The target is a transcriptional regulator from Pseudomonadota, and the sequence shown may be only one domain of it.

Target: MTTQQEFLRDAATTLNLTQKELATRMCAPWETFRKWLMPSESGSYREMPEIAWQLVSEILAHEKLKIKNLKNG

Starting antibody Fv, heavy chain (HC) then light chain (LC), each numbered sequentially: VH: QVQLLQSGAELVRPGASVTLSCKASGYDITKLTLHWVKQTPVRGLDWIGAFDPYDDRQASNQKVKGRAILTADKSSSTAYMELRSLTSEDSAVYYCTRLSFALLDNVWGTGTTVTVSS VL: DVLMTQTPLSLPVSLGGQASISCRSSQSLSSSSGRIFFEWYLQKPGQSPKLLIYKVSDRASGVPDRFSGSGSGTDFTLKISRVETEDLGVYYCFQKRPDYATFGGGTKLEIK

Every structure and every outcome below comes from computational prediction, not from measurement, and real binding may differ.

The first variant carries one swap in CDR-H1, HC L32Y. Verdict: predicted to be an equivalent binder, so the template stays as it is. In the template, HC Leu32 makes no steady contact with the target. The new Tyr lies against target Asp10 and Thr13 and hydrogen-bonds to target Thr14. Nearby, HC Ala102 meets target Phe7 and the backbone of LC Arg97 hydrogen-bonds to target Thr3, but HC Leu103 lets go of target Leu60. The polar gains probably do little more than offset that lost hydrophobic contact.

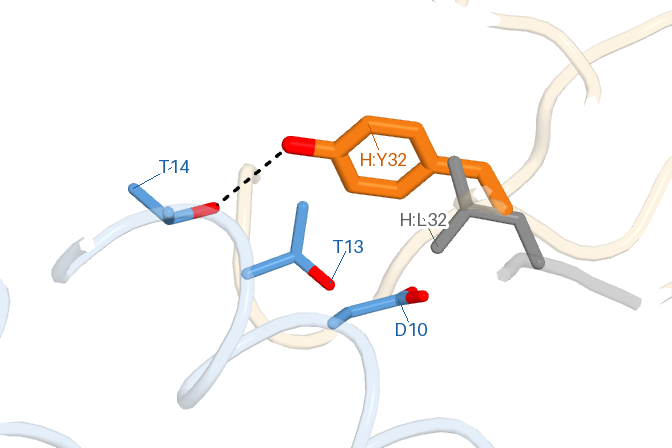
Close-up of HC L32Y, with the old side chain gray, the new one orange and target residues Asp10, Thr13 and Thr14 blue. Dashes in these pictures mark polar contacts in a single prediction; the text follows the consensus of the predictions, so the two can differ.

Next comes LC S32Y, a single swap in CDR-L1. With it, the binder is expected to bind the target less readily, and the template is kept. LC Ser32 is a small polar residue that hydrogen-bonds to target Glu47. Once Tyr replaces it, the model no longer settles on a trustworthy arrangement of the two partners, so the new contacts cannot be read. A likely reason is size: the much larger aromatic ring may be hard to fit where a small hydroxyl side chain sat beside Glu47.

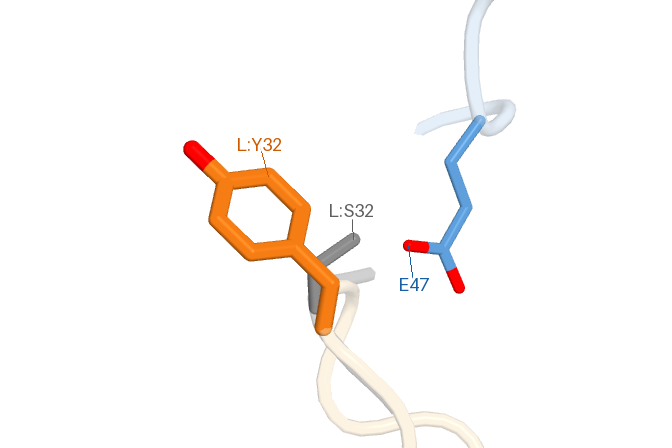
Close-up of LC S32Y beside target residue Glu47.

Three HC swaps go in together: Y54W in CDR-H2, with R98L and L104Y in CDR-H3. The binder is modified through all three, and its predicted affinity for the target holds steady; the template does not change. HC Tyr54 rests against target Arg9, and Trp does the same while also reaching target Gln19. HC Arg98 only grazes target Asp10, and Leu there finds nothing steady. HC Leu104 sits on target Asp10, a contact its Tyr replacement gives up. Elsewhere HC Thr33 gains hydrogen bonds to target Asp10, from backbone and side chain, and HC Phe101 also reaches Asp10. Against that, HC Ala50 loses target Met1 and HC Arg57 loses its salt bridge with target Glu41. Gains and losses appear to balance, and the share of each swap is unknown.

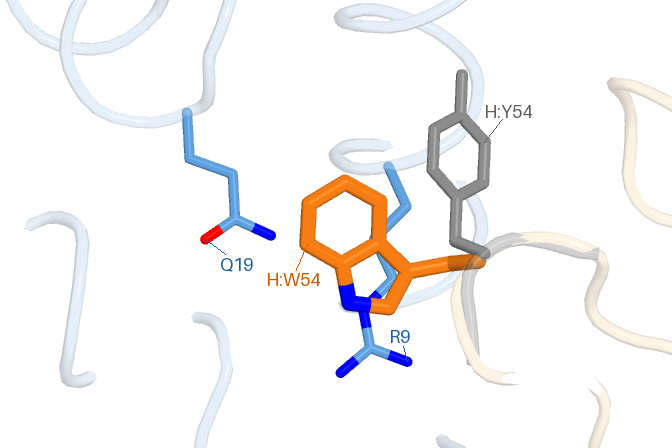
Close-up of HC Y54W near target residues Arg9 and Gln19, with the old binder laid onto the new pose.

HC D55Y is a lone swap in CDR-H2. The interaction made by this variant is predicted to keep the strength of the template, which remains in place. HC Asp55 does little here beyond a light touch on target Pro39. Tyr is far busier: it covers target Gln5, Leu37, Met38 and Pro39, and its side chain hydrogen-bonds to the backbone of Leu37. The one recorded loss is the contact between HC Asp52 and target Met1. That loss looks small beside the gains, so the contacts do not really explain why the prediction stays level.

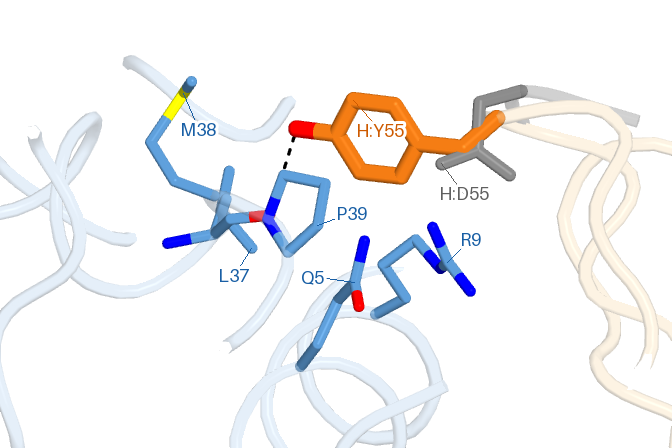
Close-up of HC D55Y near target residues Gln5, Arg9, Leu37, Met38 and Pro39.

The next variant repeats HC L32Y and adds HC T33S, also in CDR-H1, and LC Y100S in CDR-L3. Verdict: an equivalent binder, by prediction, and the template stands. HC Tyr32 again meets target Asp10 and Thr13 and hydrogen-bonds to Thr14. HC Thr33 touches target Met1 and Glu6; the smaller Ser keeps Glu6, adds a hydrogen bond to it, and drops Met1. LC residue 100 has no steady target contact as Tyr or as Ser. HC Ala102 gains target Phe7, while HC Ala50 loses Met1 and HC Leu103 loses Leu60. As with L32Y alone, added polar contacts seem to be paid for with hydrophobic ones.

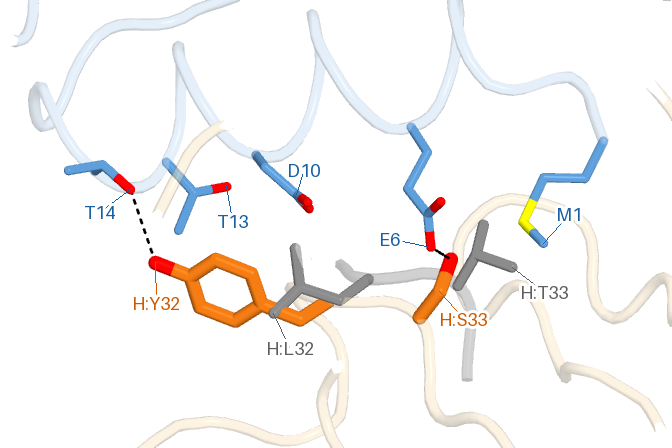
Close-up of HC T33S and HC L32Y near target residues Met1, Glu6, Asp10, Thr13 and Thr14.

HC R98N is tried by itself in CDR-H3. The binder now binds the target less readily, according to the prediction, and the template is retained. HC Arg98 merely brushes target Asp10 in the template, and with Asn the model gives no reliable pose from which to read a replacement contact. Losing a positive charge near an acidic residue is a tempting explanation, but the earlier triple with Leu at this position holds steady, so charge alone does not account for the drop.

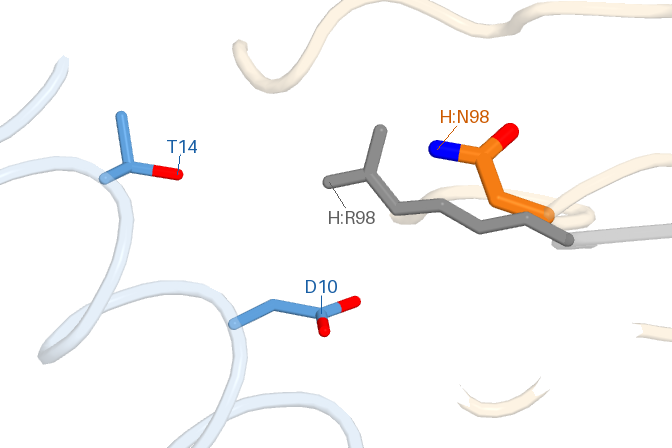
Close-up of HC R98N near target residues Asp10 and Thr14.

LC S31I is a single swap in CDR-L1. Through it the binder is modified, and its modelled affinity for the target holds steady, leaving the template unchanged. LC Ser31 sits at the edge of the interface, just reaching target Glu47. Ile turns to target Trp53 instead, a sensible hydrophobic partner, and LC Ser33 picks up a contact with target Glu50. The extra greasy contact is apparently too modest to shift the prediction.

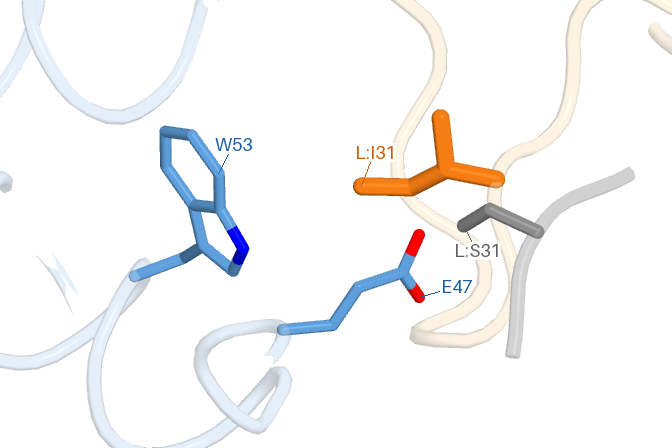
Close-up of LC S31I near target residues Glu47 and Trp53.

Another triple follows: HC F101G in CDR-H3, with LC S32V and LC R35Y in CDR-L1. The interaction made by this variant is predicted to lose strength against the template, which is kept. In the template, HC Phe101 lies across target Thr3, Glu6 and Phe7; LC Ser32 hydrogen-bonds to target Glu47; and LC Arg35 forms a salt bridge with target Glu50 while resting on target Trp53. The variant's pose is too uncertain to show what replaces these. Removing a large aromatic side chain and a positive charge together plausibly hurts, but the three effects cannot be separated.

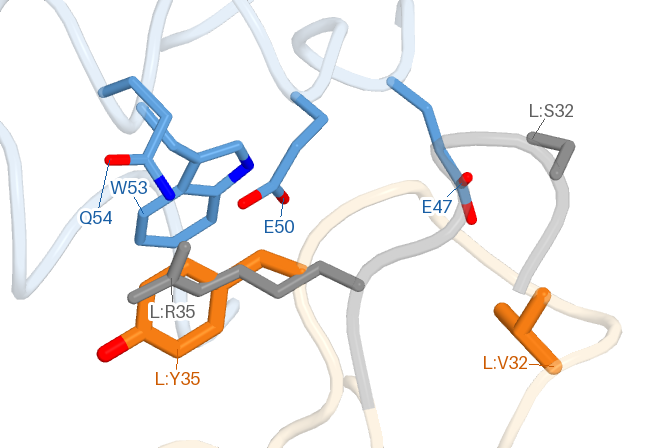
Close-up of LC R35Y and LC S32V near target residues Glu47, Glu50, Trp53 and Gln54, with the variant laid onto the earlier design's pose.

HC K31N in CDR-H1 is now combined with LC K96A and LC P98F, both in CDR-L3. Verdict: predicted to be an impaired binder, and the template remains. HC Lys31 only skims target Arg9 and Thr13. LC Lys96 lies against target Thr3, and LC Pro98 against target Thr2 and Ser40. The model does not place this variant dependably, so the fate of those contacts is unclear. Ala cuts LC Lys96 back to a short, uncharged side chain, which may matter, though nothing here isolates it.

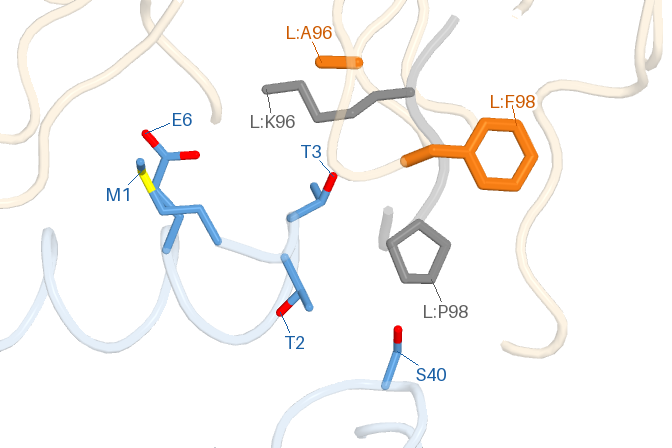
Close-up of LC K96A and LC P98F near target residues Met1, Thr2, Thr3, Glu6 and Ser40.

The following variant holds HC Y54F and HC D55T, neighbours in CDR-H2, and LC R97Q in CDR-L3. With them the binder is expected to bind the target as before, and the template carries on. HC Phe54 still covers target Arg9 just as Tyr54 does, which suggests that the ring matters more there than its hydroxyl. HC Asp55 gives up only a faint touch on target Pro39 when it becomes Thr. LC residue 97 makes the same slight contact with target Thr3 as Arg or as Gln.

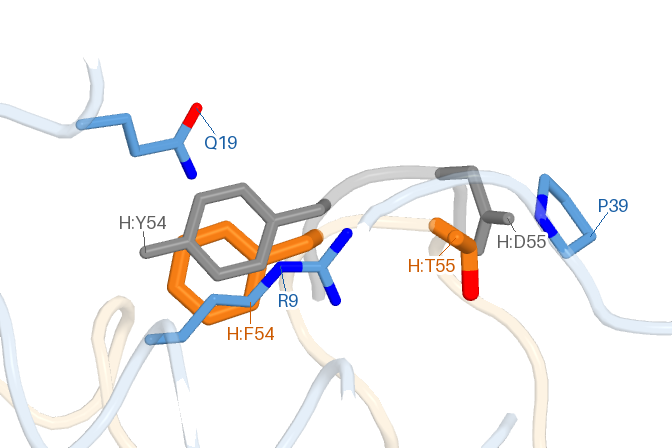
Close-up of HC Y54F and HC D55T near target residues Arg9, Gln19 and Pro39.

Three HC swaps come next, one in each loop: L32E in CDR-H1, Y54E in CDR-H2 and F101N in CDR-H3. The binder is modified through this set, and its predicted affinity for the target falls; the template stays. HC Leu32 has no steady partner to lose, HC Tyr54 has target Arg9, and HC Phe101 has target Thr3, Glu6 and Phe7. No dependable pose shows what the new side chains do. Putting polar Asn where Phe meets target Phe7 probably costs hydrophobic contact, but the two added Glu residues may contribute as well.

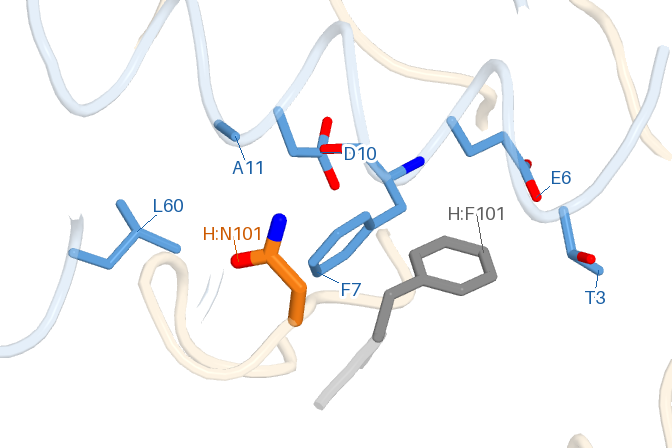
Close-up of HC F101N near target residues Thr3, Glu6, Phe7, Asp10, Ala11 and Leu60, with the variant laid onto the earlier design's pose.

HC F101I in CDR-H3 is joined by LC S32T in CDR-L1 and LC K55N in CDR-L2. The interaction made by this variant keeps the strength of the template in the prediction, so the template is unchanged. HC Ile101 touches target Thr3 and Phe7 only lightly, where Phe also covered Glu6. LC Thr32 retains the hydrogen bond to target Glu47. LC Asn55 loses the salt bridge that Lys makes with target Glu50. HC Ala102 gains contact with target Phe7. Ile is smaller than Phe but still hydrophobic, which may be why this change at HC 101 is tolerated within the set.

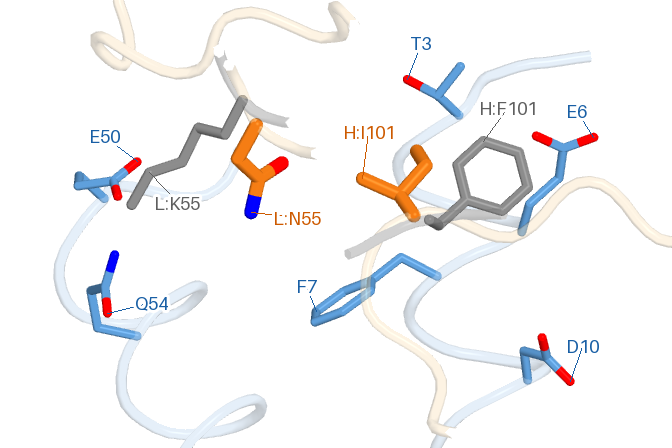
Close-up of HC F101I and LC K55N near target residues Thr3, Glu6, Phe7, Asp10, Glu50 and Gln54.

HC R57K and HC A59P, both in CDR-H2, are paired with HC R98F in CDR-H3. Verdict: an impaired binder, by prediction, and the template is kept. HC Arg57 forms a salt bridge with target Glu41, HC Ala59 barely reaches target Met1, and HC Arg98 has its weak contact with target Asp10. Lys would preserve the charge at HC 57, so that swap looks mild on paper. With no trustworthy pose, the contacts do not show which of the three is responsible.

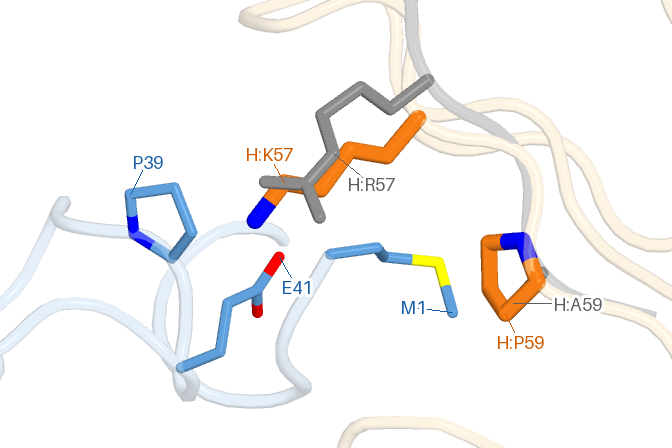
Close-up of HC R57K and HC A59P near target residues Met1, Pro39 and Glu41, with the variant laid onto the earlier design's pose.

HC K31N and LC P98F return, this time with LC S33T in CDR-L1. The binder is now predicted to bind the target far more readily, and this variant becomes the template, carrying all three swaps forward. LC Ser33 offers only a backbone hydrogen bond to target Glu47. Thr rests against target Glu47, Met48 and Pro49, and its side chain hydrogen-bonds to the backbone of Met48. HC Asn31 makes the same faint contacts as Lys, and LC Phe98 trades target Thr2 and Ser40 for a light touch on Met1. LC Lys96 gains hydrogen bonds to target Met1 and Thr3, while HC Leu104 takes over target Leu60 from HC Leu103. Thr's extra methyl group plausibly helps it fill the space by Met48 and Pro49, but no variant tests S33T alone, so the credit stays shared.

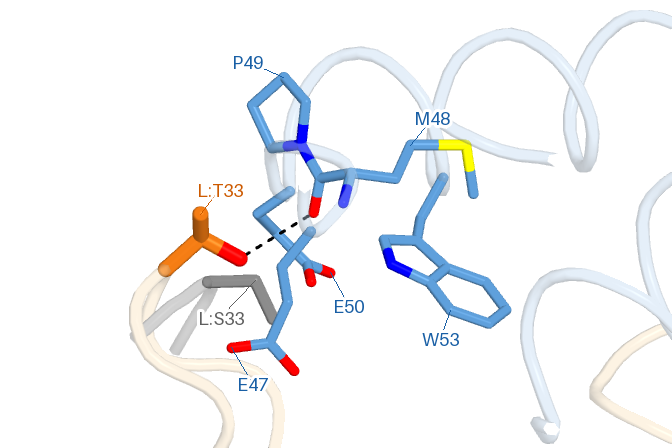
Close-up of LC S33T near target residues Glu47, Met48, Pro49, Glu50 and Trp53.

On this new template, HC H35Y in CDR-H1 is combined with HC D105E in CDR-H3 and LC D99N in CDR-L3. The variant's predicted affinity for the target falls by a large margin, and the template stays. HC Tyr35 keeps the hydrogen bond to target Glu6 and adds contact with it. HC Asp105 loses only a slight touch on target Lys64. LC Asp99 hydrogen-bonds to the backbone of target Met1 and Thr2, and Asn gives that up for a glancing contact with Met1. LC Lys96 also loses its hydrogen bond to the Met1 backbone, and HC Leu104 leaves Asp10 and Leu60, while HC Ala102 gains Asp10 and Ala11 and HC Leu103 gains Thr14. The weakened hold on the target's first residues may explain part of the drop, but the swaps are not separated.

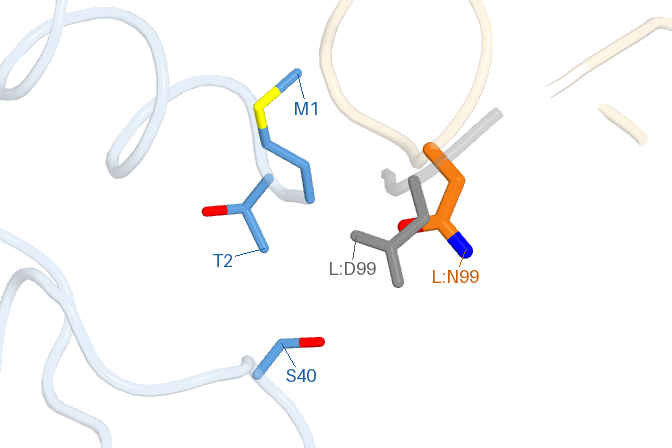
Close-up of LC D99N near target residues Met1, Thr2 and Ser40.

HC R98K is a single swap in CDR-H3. The interaction made by this variant is predicted to gain strength over the template, and it becomes the new template. In the design it replaces, HC Arg98 has a salt bridge with target Asp10 and a hydrogen bond to target Thr14. Lys gives up Thr14 but keeps the salt bridge and lies closely against Asp10. Elsewhere HC Asp55 forms a salt bridge with target Arg9, HC Arg57 reaches target Pro39, and HC Leu103 regains Leu60. Keeping the positive charge beside Asp10 while these other contacts form is a reasonable, though unproven, account of the gain.

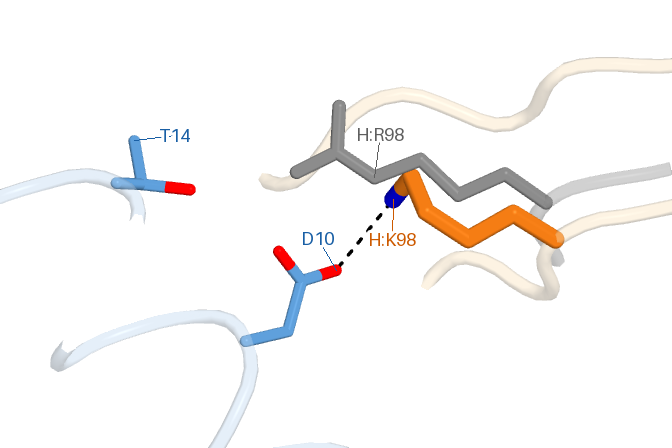
Close-up of HC R98K near target residues Asp10 and Thr14.

HC D55Y is tried again, now with LC S32Y in CDR-L1 and LC D99R in CDR-L3. Verdict: predicted to be an impaired binder, and the template is retained. HC Asp55 now has a salt bridge with target Arg9 to lose; Tyr swaps it for contact with target Pro39 and a hydrogen bond to the Leu37 backbone. LC Tyr32 keeps the backbone hydrogen bond to target Glu47 and leans on that residue, but the side-chain hydrogen bond of Ser is gone. LC Asp99 hydrogen-bonds to target Ser40, whereas Arg only grazes Met1, Ser40 and Glu41. LC Lys96 loses hydrogen bonds to Met1 and Thr3, and HC Arg57 loses Pro39. The lost polar and charged contacts probably outweigh the new ones, with no single swap to blame.

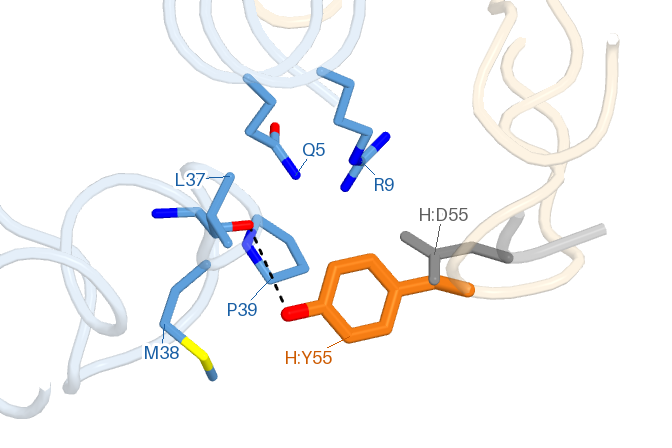
Close-up of HC D55Y near target residues Gln5, Arg9, Leu37, Met38 and Pro39.

The best design is therefore the HC R98K variant, which carries HC K31N, HC R98K, LC S33T and LC P98F. It is predicted to bind far better than the starting antibody.

Best design, HC then LC: VH: QVQLLQSGAELVRPGASVTLSCKASGYDITNLTLHWVKQTPVRGLDWIGAFDPYDDRQASNQKVKGRAILTADKSSSTAYMELRSLTSEDSAVYYCTKLSFALLDNVWGTGTTVTVSS VL: DVLMTQTPLSLPVSLGGQASISCRSSQSLSSSTGRIFFEWYLQKPGQSPKLLIYKVSDRASGVPDRFSGSGSGTDFTLKISRVETEDLGVYYCFQKRFDYATFGGGTKLEIK

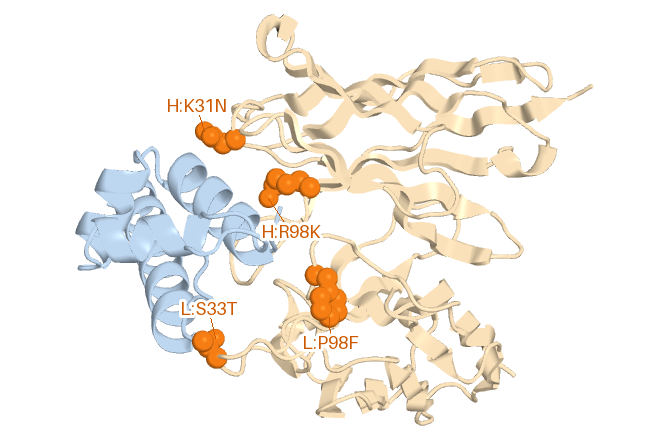
The whole final complex, target pale blue and binder pale orange, with the side chains that differ from the start as orange spheres.

Taken together, the predictions favor a binder that pairs a hydrophobic CDR-H3 with well-placed charges around it. HC Phe101, Leu103 and Leu104 cover target Phe7, Ala11 and Leu60. At HC 101, Ile is tolerated in a set, while both sets with Gly or Asn do worse, so a hydrophobic side chain looks the safer choice. HC 54 seems to want an aromatic ring over target Arg9: Trp and Phe hold steady within their sets, and the set with Glu falls.

Charge should oppose charge. HC Asp52 and Asp55 face target Arg9, HC Arg57 faces Glu41, and LC Arg35 and Lys55 face Glu50. Not all of these are equally needed: LC Lys55 can become Asn within a steady set, and HC Asp55 tolerates replacement until its salt bridge forms. At HC 98, Lys beside target Asp10 is favored and Asn alone is unfavorable, although Leu passes within a steady set.

On the light chain, position 32 favors a small hydroxyl side chain near target Glu47; Tyr does worse alone and in a set, while Thr is accepted in one. Thr at LC 33 suits target Met48 and Pro49, though its benefit is never isolated. LC Lys96 and Asp99 help hold the target's first residues and Ser40, and every set that changes either one does worse. The things to avoid are bulk at LC 32, a polar or missing side chain at HC 101, and casual changes to LC 96 or 99.